# Reading the interface between a minibinder and a RidA family protein

The target is a RidA family protein from Actinomycetes: MSSAVTLIRSSSLSDVAEYAYAASAAVGSRLIFLAGACPLNEDGTTAAVGDYAGQAAKAVENMRIALADAGASINDVISTRVLVASSKQKDLGTAWEVVRAAFGDHDVPSTLMGVTVLGYHDQLVEIEAVAAVLDS

The starting design is a 74-residue minibinder: GDYMYRAFLEERSANEMLRYVRDRGIKAEPQAIDVGDMRLYLARINADNLSQAEELEIMRKAAEIRRAARRRRQ

Here is the predicted structure of the unmutated complex.
């Protein structure tokens, strides 16, 4: 099964940024727009209260489930946005490190930003993602 | 305290990061976190007295460690 996503790297932009600067989807691929993945337990409560790394882990876990339900996997993701409820860059960095590591070698284009508040009680992290698949 | 995290797919990589910062007199401890059936290995680095330049050096070292791990897998 061929991947629909091609990561496009740069030889002229800084390599401190551990992500591809762009990605493209193959002609004929189907786009999958995920709802923002939140660190929710099955009962609707927020996991890992007060814990940026733990909430990032839970959000990625939930994102992986949503991807699977849509017939995709993490390697089909073409773009992400990581939203972190904090004004401190180190909190953003903590959440980011967990998300990045979970993507492994599939270092997709991404945006990381701090926000004032997220939608669920105690929520510190949310991950938006778009995926592309080639159906067989 | 104030902490900076560097996360890796491989425990070997996290241990390389820990060695790097500890050799420079920076306190750090290992930590593991599960993402479903995936385990991530973190270096939890004390950042209380790190300068911006030192933080950037740590970021660059982590990137180097990750690139080396990718090359080993290829």
């Amino acid at each position: 099964m061929s991947s629909a996503v091609t990561l496009i790297r740069s030889s002229s932009l800084s390599d401190v940024a551990e992500y591809a600067y762009a990605a493209s989807a193959a002609v004929g691929s189907r786009l999958i727009f995920l709802a923002g993945a939140c660190p929710l337990n099955e009962d609707g409560t927020t996991a890992a209260v007060g814990d940026y790394a733990g909430q990032a882990a839970k959000a990625v876990e939930n994102m992986r489930i949503a991807l699977a339900d849509a017939g995709a996997s993490i390697n089909d993701v073409i773009s992400t946005r990581v939203l972190v409820a904090s004004s401190k860059q180190k909190d953003l960095g903590t959440a980011w490190e967990v998300v990045r590591a979970a993507f492994g070698d599939h270092d997709v284009p991404s945006t990381l930003m701090g926000v004032t508040v997220l939608g669920y009680h105690d929520q510190l992290v949310e991950i938006e993602a778009v995926a592309a698949v080639l159906d067989s | 305290g104030d902490y900076m995290y560097r996360a890796f797919l491989e425990e070997r990589s996290a241990n390389e990061m820990l060695r790097y910062v500890r050799d420079r007199g920076i306190k750090a401890e290992p930590q593991a976190i599960d993402v479903g059936d995936m385990r991530l290995y973190l270096a939890r680095i004390n950042a209380d007295n790190l300068s911006q330049a030192e933080e950037l050096e740590i970021m660059r070292k982590a990137a180097e460690i990750r690139r080396a791990a990718r090359r080993r897998r290829q």

The target offers two helical stretches, where nonpolar Ala53, Ala57, Val60, Val98, Ala101 and Ala102 lie among charged Glu61, Arg64, Lys90, Glu97 and Arg100. The binder's strands cover this surface, while its second helix reaches target loops carrying Val16, Glu18 and Asp105.

All structures and outcomes here are computed, and none has been confirmed by experiment. Each variant is compared with its parent, the best design so far.

## The nonpolar surface and its surroundings

By your best estimate, does I33V strengthen, weaken or preserve binding?

Prediction: It preserves binding, and the parent stays. Ile33, in the binder's second strand, rests against target Ala53 and Ala57. Valine is one carbon shorter and only grazes them, which suggests that close packing here is dispensable.

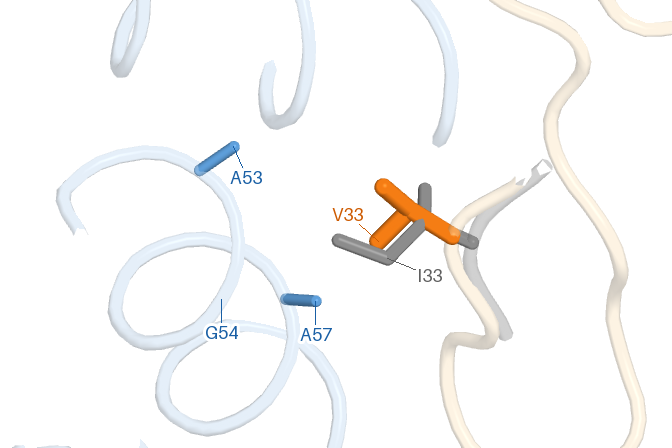
I33V beside target Ala53, Gly54 and Ala57, with the old side chain gray, the new one orange and target residues blue. Throughout, dashed lines are the polar contacts of just the one model drawn; a bond that most other predictions lack is treated as absent in the text.

Would M59K tighten or loosen the grip on the target?

Prediction: Likely neither, so Met59 stays. This second-helix methionine brushes target Val16, whereas lysine brushes target Glu18. Binder Arg6 gains a salt bridge to Glu18 as binder Ala63 and Arg66 lose their packing against it, changes that may offset each other.

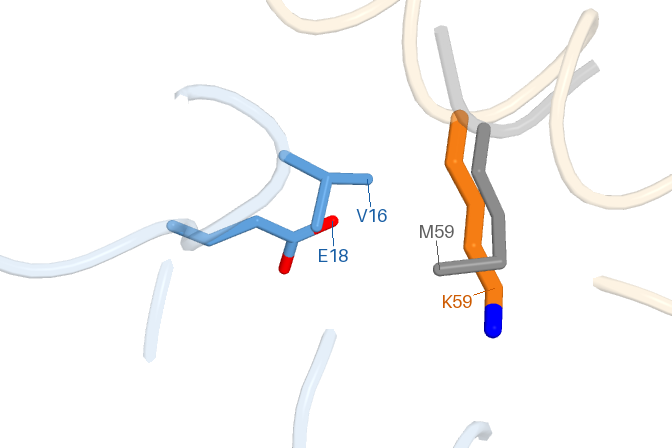
M59K near target Val16 and Glu18.

Would A7K with L40H be a step backward for this binder?

Prediction: Yes, binding worsens greatly, and the pair is dropped. In the parent, first-strand Ala7 lies against target Glu97 and hydrogen-bonds to it through its own backbone, while third-strand Leu40 covers target Val98, Ala101 and Ala102. The variant cannot be placed reliably. Crowding at position 7 or polarity at position 40 could be responsible.

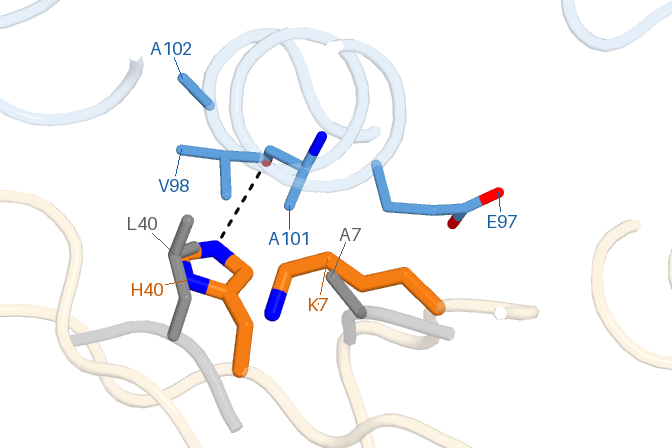
A7K and L40H with target Glu97, Val98, Ala101 and Ala102.

What is the net effect on binding when the parent takes on Y3E and G36E?

Prediction: A large net loss, so neither is kept. Binder Tyr3, in the first strand, only skims target Lys90, as the binder's loop residue Gly36 does target Glu61. No dependable binding position emerges for the variant. Repulsion from Glu61, lost glycine flexibility or the missing aromatic ring might each contribute.

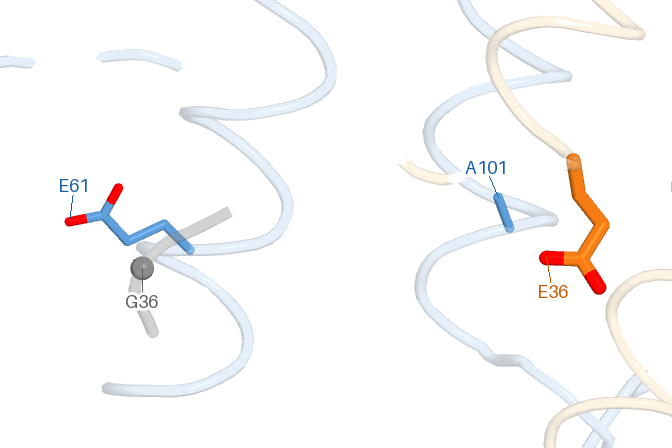
G36E near target Glu61 and Ala101, with the variant laid onto the parent's pose.

How is binding affected by D2A?

Prediction: Hardly at all, and the parent stands. Asp2, in a binder loop, forms a salt bridge with target Lys90, while alanine makes no lasting contact. Water may compete for this charge pair, leaving it worth little.

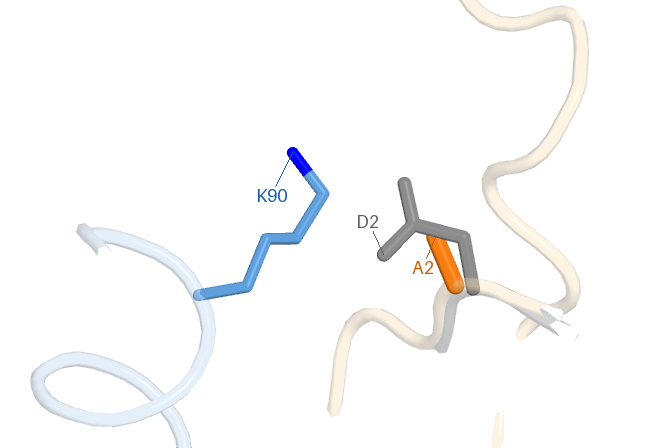
D2A beside target Lys90.

Would you expect I33V with L40S to strengthen, weaken or preserve binding?

Prediction: The pair weakens it sharply and is discarded. Binder Ile33 and Leu40 both meet the target's nonpolar surface in the parent, but the variant's placement is uncertain. Since I33V alone changes little, suspicion falls on L40S: small, polar serine is a poor cover for target Val98, Ala101 and Ala102. A joint effect remains possible.

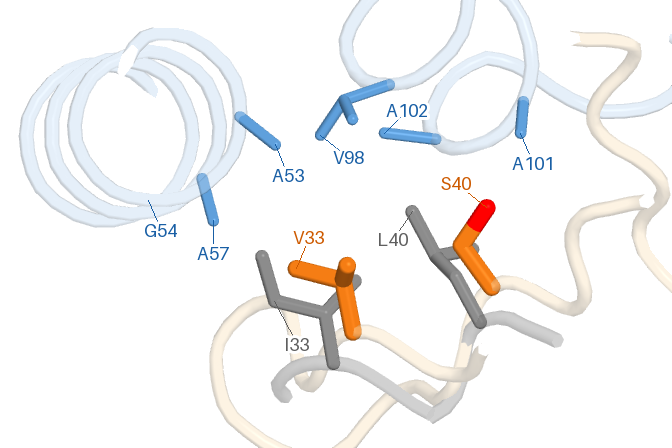
I33V and L40S with target Ala53, Ala57, Val98, Ala101 and Ala102.

## Around the binder's first strand

Does F8L tighten or loosen the binder's hold?

Prediction: It loosens it greatly, so Phe8 stays. Both side chains make only glancing contact with target Ala101. Binder Asp2 loses its salt bridge to target Lys90, but D2A removes that without evident cost. The contacts do not explain this result; perhaps the ring supports the binder's own fold.

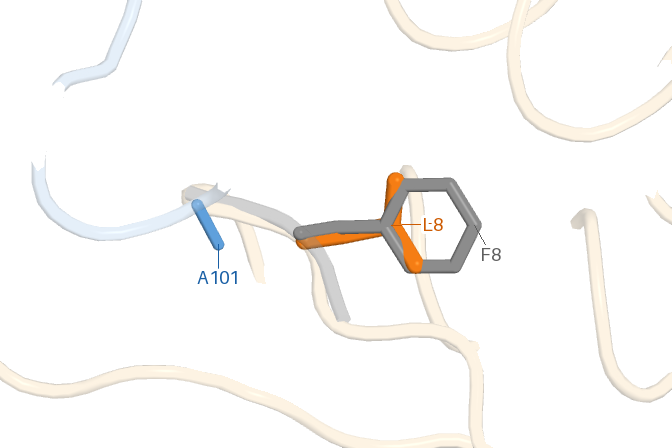
F8L beside target Ala101.

Is F8M with M38I a step backward?

Prediction: Yes, binding worsens, and the parent remains. Binder position 8 gives up its faint contact with target Ala101. In the third strand, Met38 lies against target Ala102, whereas isoleucine leans on target Arg64. The bridge from binder Asp2 to target Lys90 also disappears. This variant alone cannot separate the two substitutions.

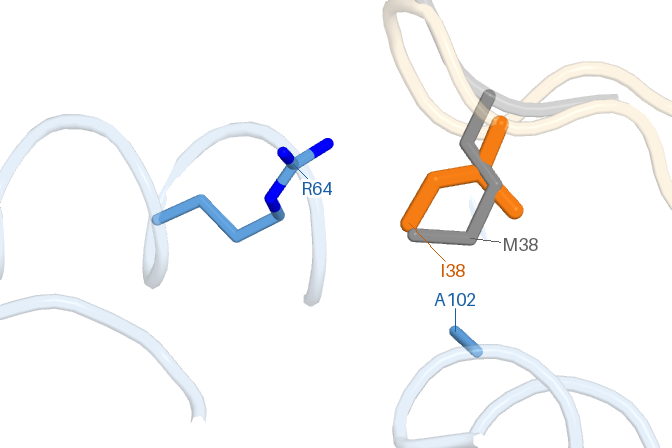
M38I with target Arg64 and Ala102.

What is the net effect of F8M on its own?

Prediction: A net loss in binding, so it is set aside. Methionine grazes target Ala101 much as phenylalanine does, again leaving the contacts uninformative. F8M could therefore account for the preceding loss. Flexible methionine may replace the ring less disruptively than branched leucine does.

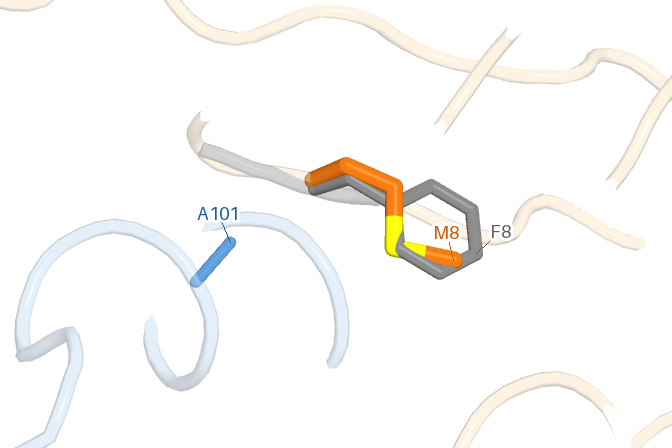
F8M beside target Ala101.

How does binding respond to R6Y with R73H?

Prediction: It barely moves, and neither is adopted. Tyrosine keeps binder Arg6's packing against target Glu97 without the salt bridge. In the second helix, histidine gives up Arg73's bridge to target Asp105. Binder Met4 gains contact with target Lys90, while binder Leu9 leaves target Gly104. Neither bridge appears essential, though opposing effects could be hidden.

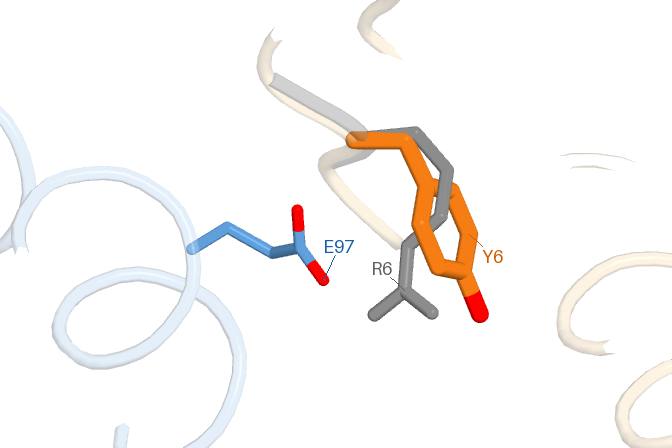
R6Y beside target Glu97.

What is your estimate for A7L: stronger, weaker or unchanged binding?

Prediction: Far weaker, so Ala7 stays. Alanine's methyl group lets the binder's backbone approach target Glu97 closely enough to hydrogen-bond. With leucine, the complex has no trustworthy arrangement. Leucine is also nonpolar, so size is the likely problem, which would fit the A7K variant too.

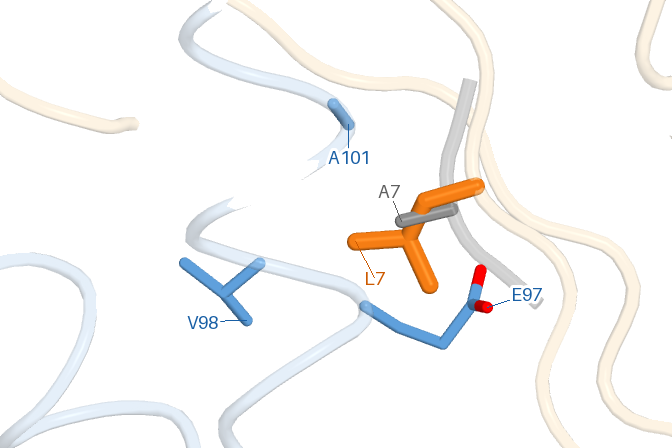
A7L with target Glu97, Val98 and Ala101.

Would A7Q with F8E tighten or loosen the grip?

Prediction: They loosen it severely and are dropped. The variant's position is too uncertain to read contacts from. Glutamine adds bulk where binder Ala7 meets target Glu97, and glutamate replaces the ring near target Ala101 with a charge. Both positions are sensitive individually, so either substitution might suffice.

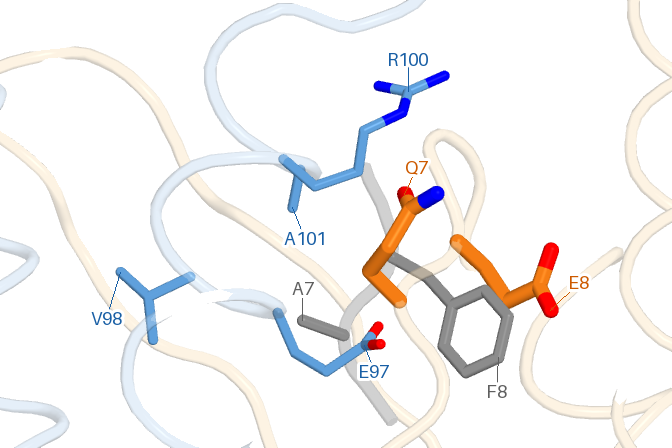
A7Q and F8E with target Glu97, Val98, Arg100 and Ala101.

## The target's loops and charged residues

Would R70S set this binder back?

Prediction: No, it is more like standing still, and the parent is retained. Arg70, in the binder's second helix, touches target Asp105 but sits near the positive target Arg9. Serine removes that like-charge pairing and hydrogen-bonds to Asp105, possibly an even trade for the lost packing.

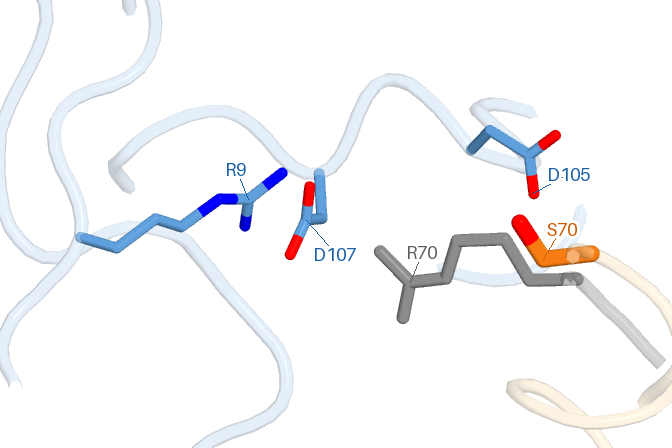
R70S with target Arg9, Asp105 and Asp107.

What is the net effect on binding of R60W?

Prediction: No net effect, so Arg60 stays. This second-helix arginine just reaches target Val16, while tryptophan lies against both Asp15 and Val16. Binder Met59 also settles onto Val16, and binder Arg67 meets Asp15 and hydrogen-bonds to its backbone. Why the added contact brings no benefit is unclear.

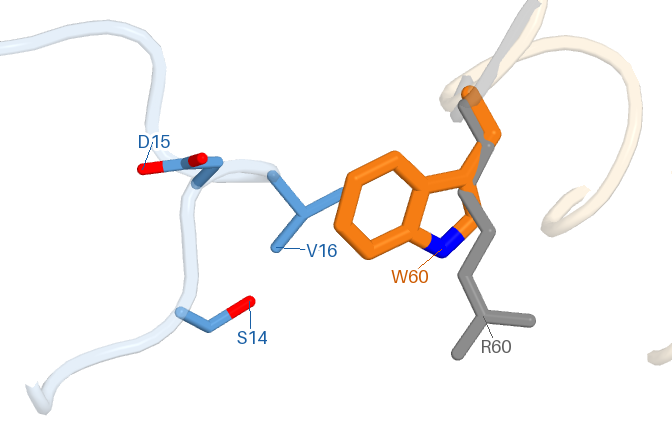
R60W with target Ser14, Asp15 and Val16.

How is binding affected by R6T?

Prediction: Positively, and this variant becomes the parent. Binder Arg6 packs against target Glu97 and forms a salt bridge with it, yet threonine scarcely reaches it, so the contacts do not explain the gain. A compact, beta-branched residue may steady the first strand or ease its approach in a way that larger arginine and tyrosine do not.

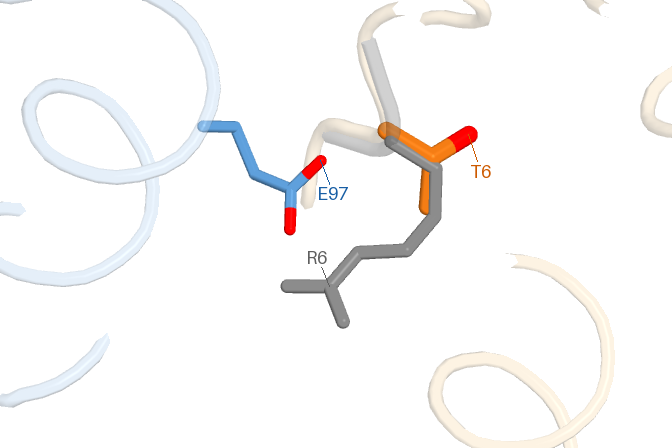
R6T beside target Glu97.

By your estimate, does R66N with R70K strengthen, weaken or preserve binding?

Prediction: The pair strengthens it and joins R6T in the new parent. Arg66, in the binder's second helix, bridges to target Glu18 and Glu97 but lies near the positive target Arg100. Neutral asparagine hydrogen-bonds to Glu18 without that repulsion. Binder Arg70, in the R6T parent, bridges to target Asp105 and Asp107 and hydrogen-bonds to the Asp105 backbone. Lysine keeps only the packing against Asp105 and remains near target Arg9.

Elsewhere, the backbone of binder Ala7 gains a hydrogen bond to target Arg100, binder Val35 reaches target Ala102, and binder Arg67 bonds to the backbone of target Asp15. Binder Gly36 loses its backbone bond to target Glu61. Relief of repulsion near Arg100 is a plausible cause, but neither substitution can be credited alone.

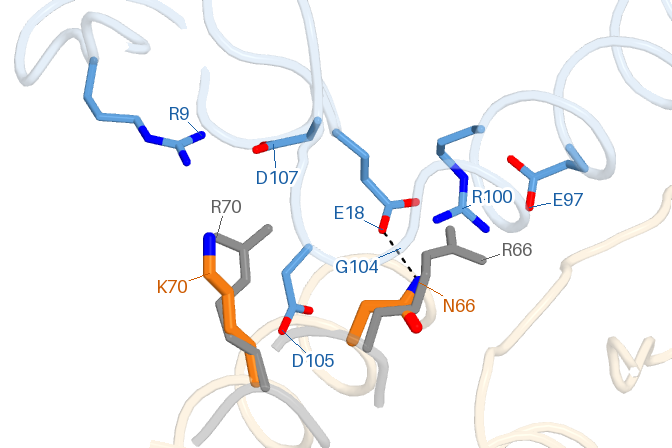
R66N and R70K with target Arg9, Glu18, Glu97, Arg100, Asp105 and Asp107.

## Along the target's helices

Would L9R tighten or loosen the hold on the target?

Prediction: Probably neither, so Leu9 stays. This binder loop residue rests on target Gly104, whereas arginine lies against target Ala101 and hydrogen-bonds to the Ala102 backbone. Binder Val35 loses contact with Ala102, and binder Arg67 loses a salt bridge to target Asp15, perhaps cancelling any benefit.

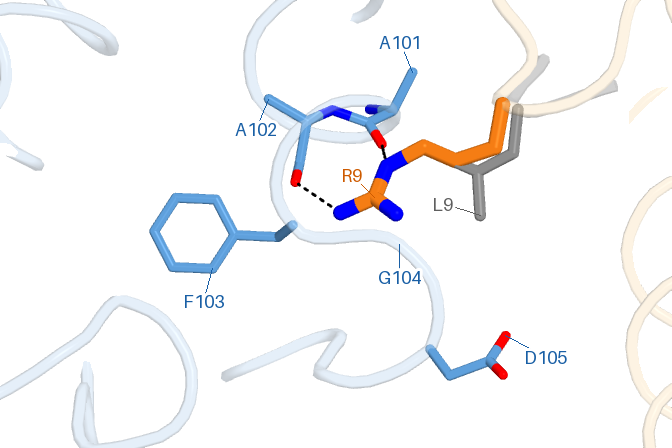
L9R with target Ala101, Ala102 and Gly104.

Would I33V be a step backward for the current parent?

Prediction: No, binding holds about level, and Ile33 is retained. Valine trades isoleucine's packing against target Ala53 and Ala57 for target Val98. Binder Gly36 regains its backbone bond to target Glu61, while binder Arg67 loses its bridge to target Asp15. Either branched, nonpolar residue seems to suit this spot.

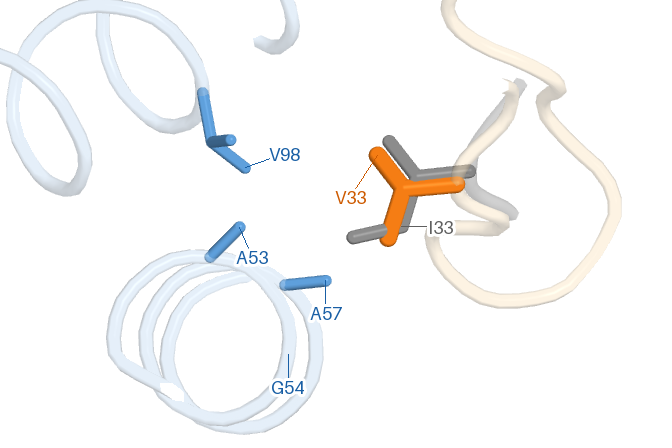
I33V with target Ala53, Gly54, Ala57 and Val98.

## What this target wants from a binder

The best design overall carries R6T, R66N and R70K and is predicted to bind better than the start: GDYMYTAFLEERSANEMLRYVRDRGIKAEPQAIDVGDMRLYLARINADNLSQAEELEIMRKAAEINRAAKRRRQ

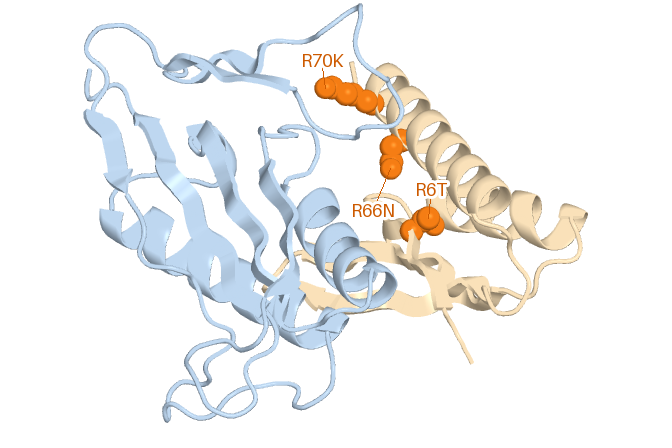
The final complex, with the target pale blue, the binder pale orange and side chains that differ from the start as orange spheres.

The predictions favor binder strands lying close against the target's helices. Binder position 7 suits a small alanine, whose backbone bonds to target Glu97 and Arg100. Nonpolar Leu40 covers target Val98, Ala101 and Ala102, accompanied by binder Val35, Met38 and either isoleucine or valine at 33. Phenylalanine is preferred at binder position 8 and threonine at 6, although neither makes much contact.

In the second helix, the predictions favor neutral Asn66 together with Lys70 over two arginines. Salt bridges from binder positions 2, 6 and 73 appear dispensable, and extra bulk at 60 brings no computed gain.

The predictions argue against enlarging Ala7 or replacing Phe8. Less directly, since the evidence comes from paired substitutions, they also discourage polar residues at binder position 40 and glutamates at 3 and 36 together.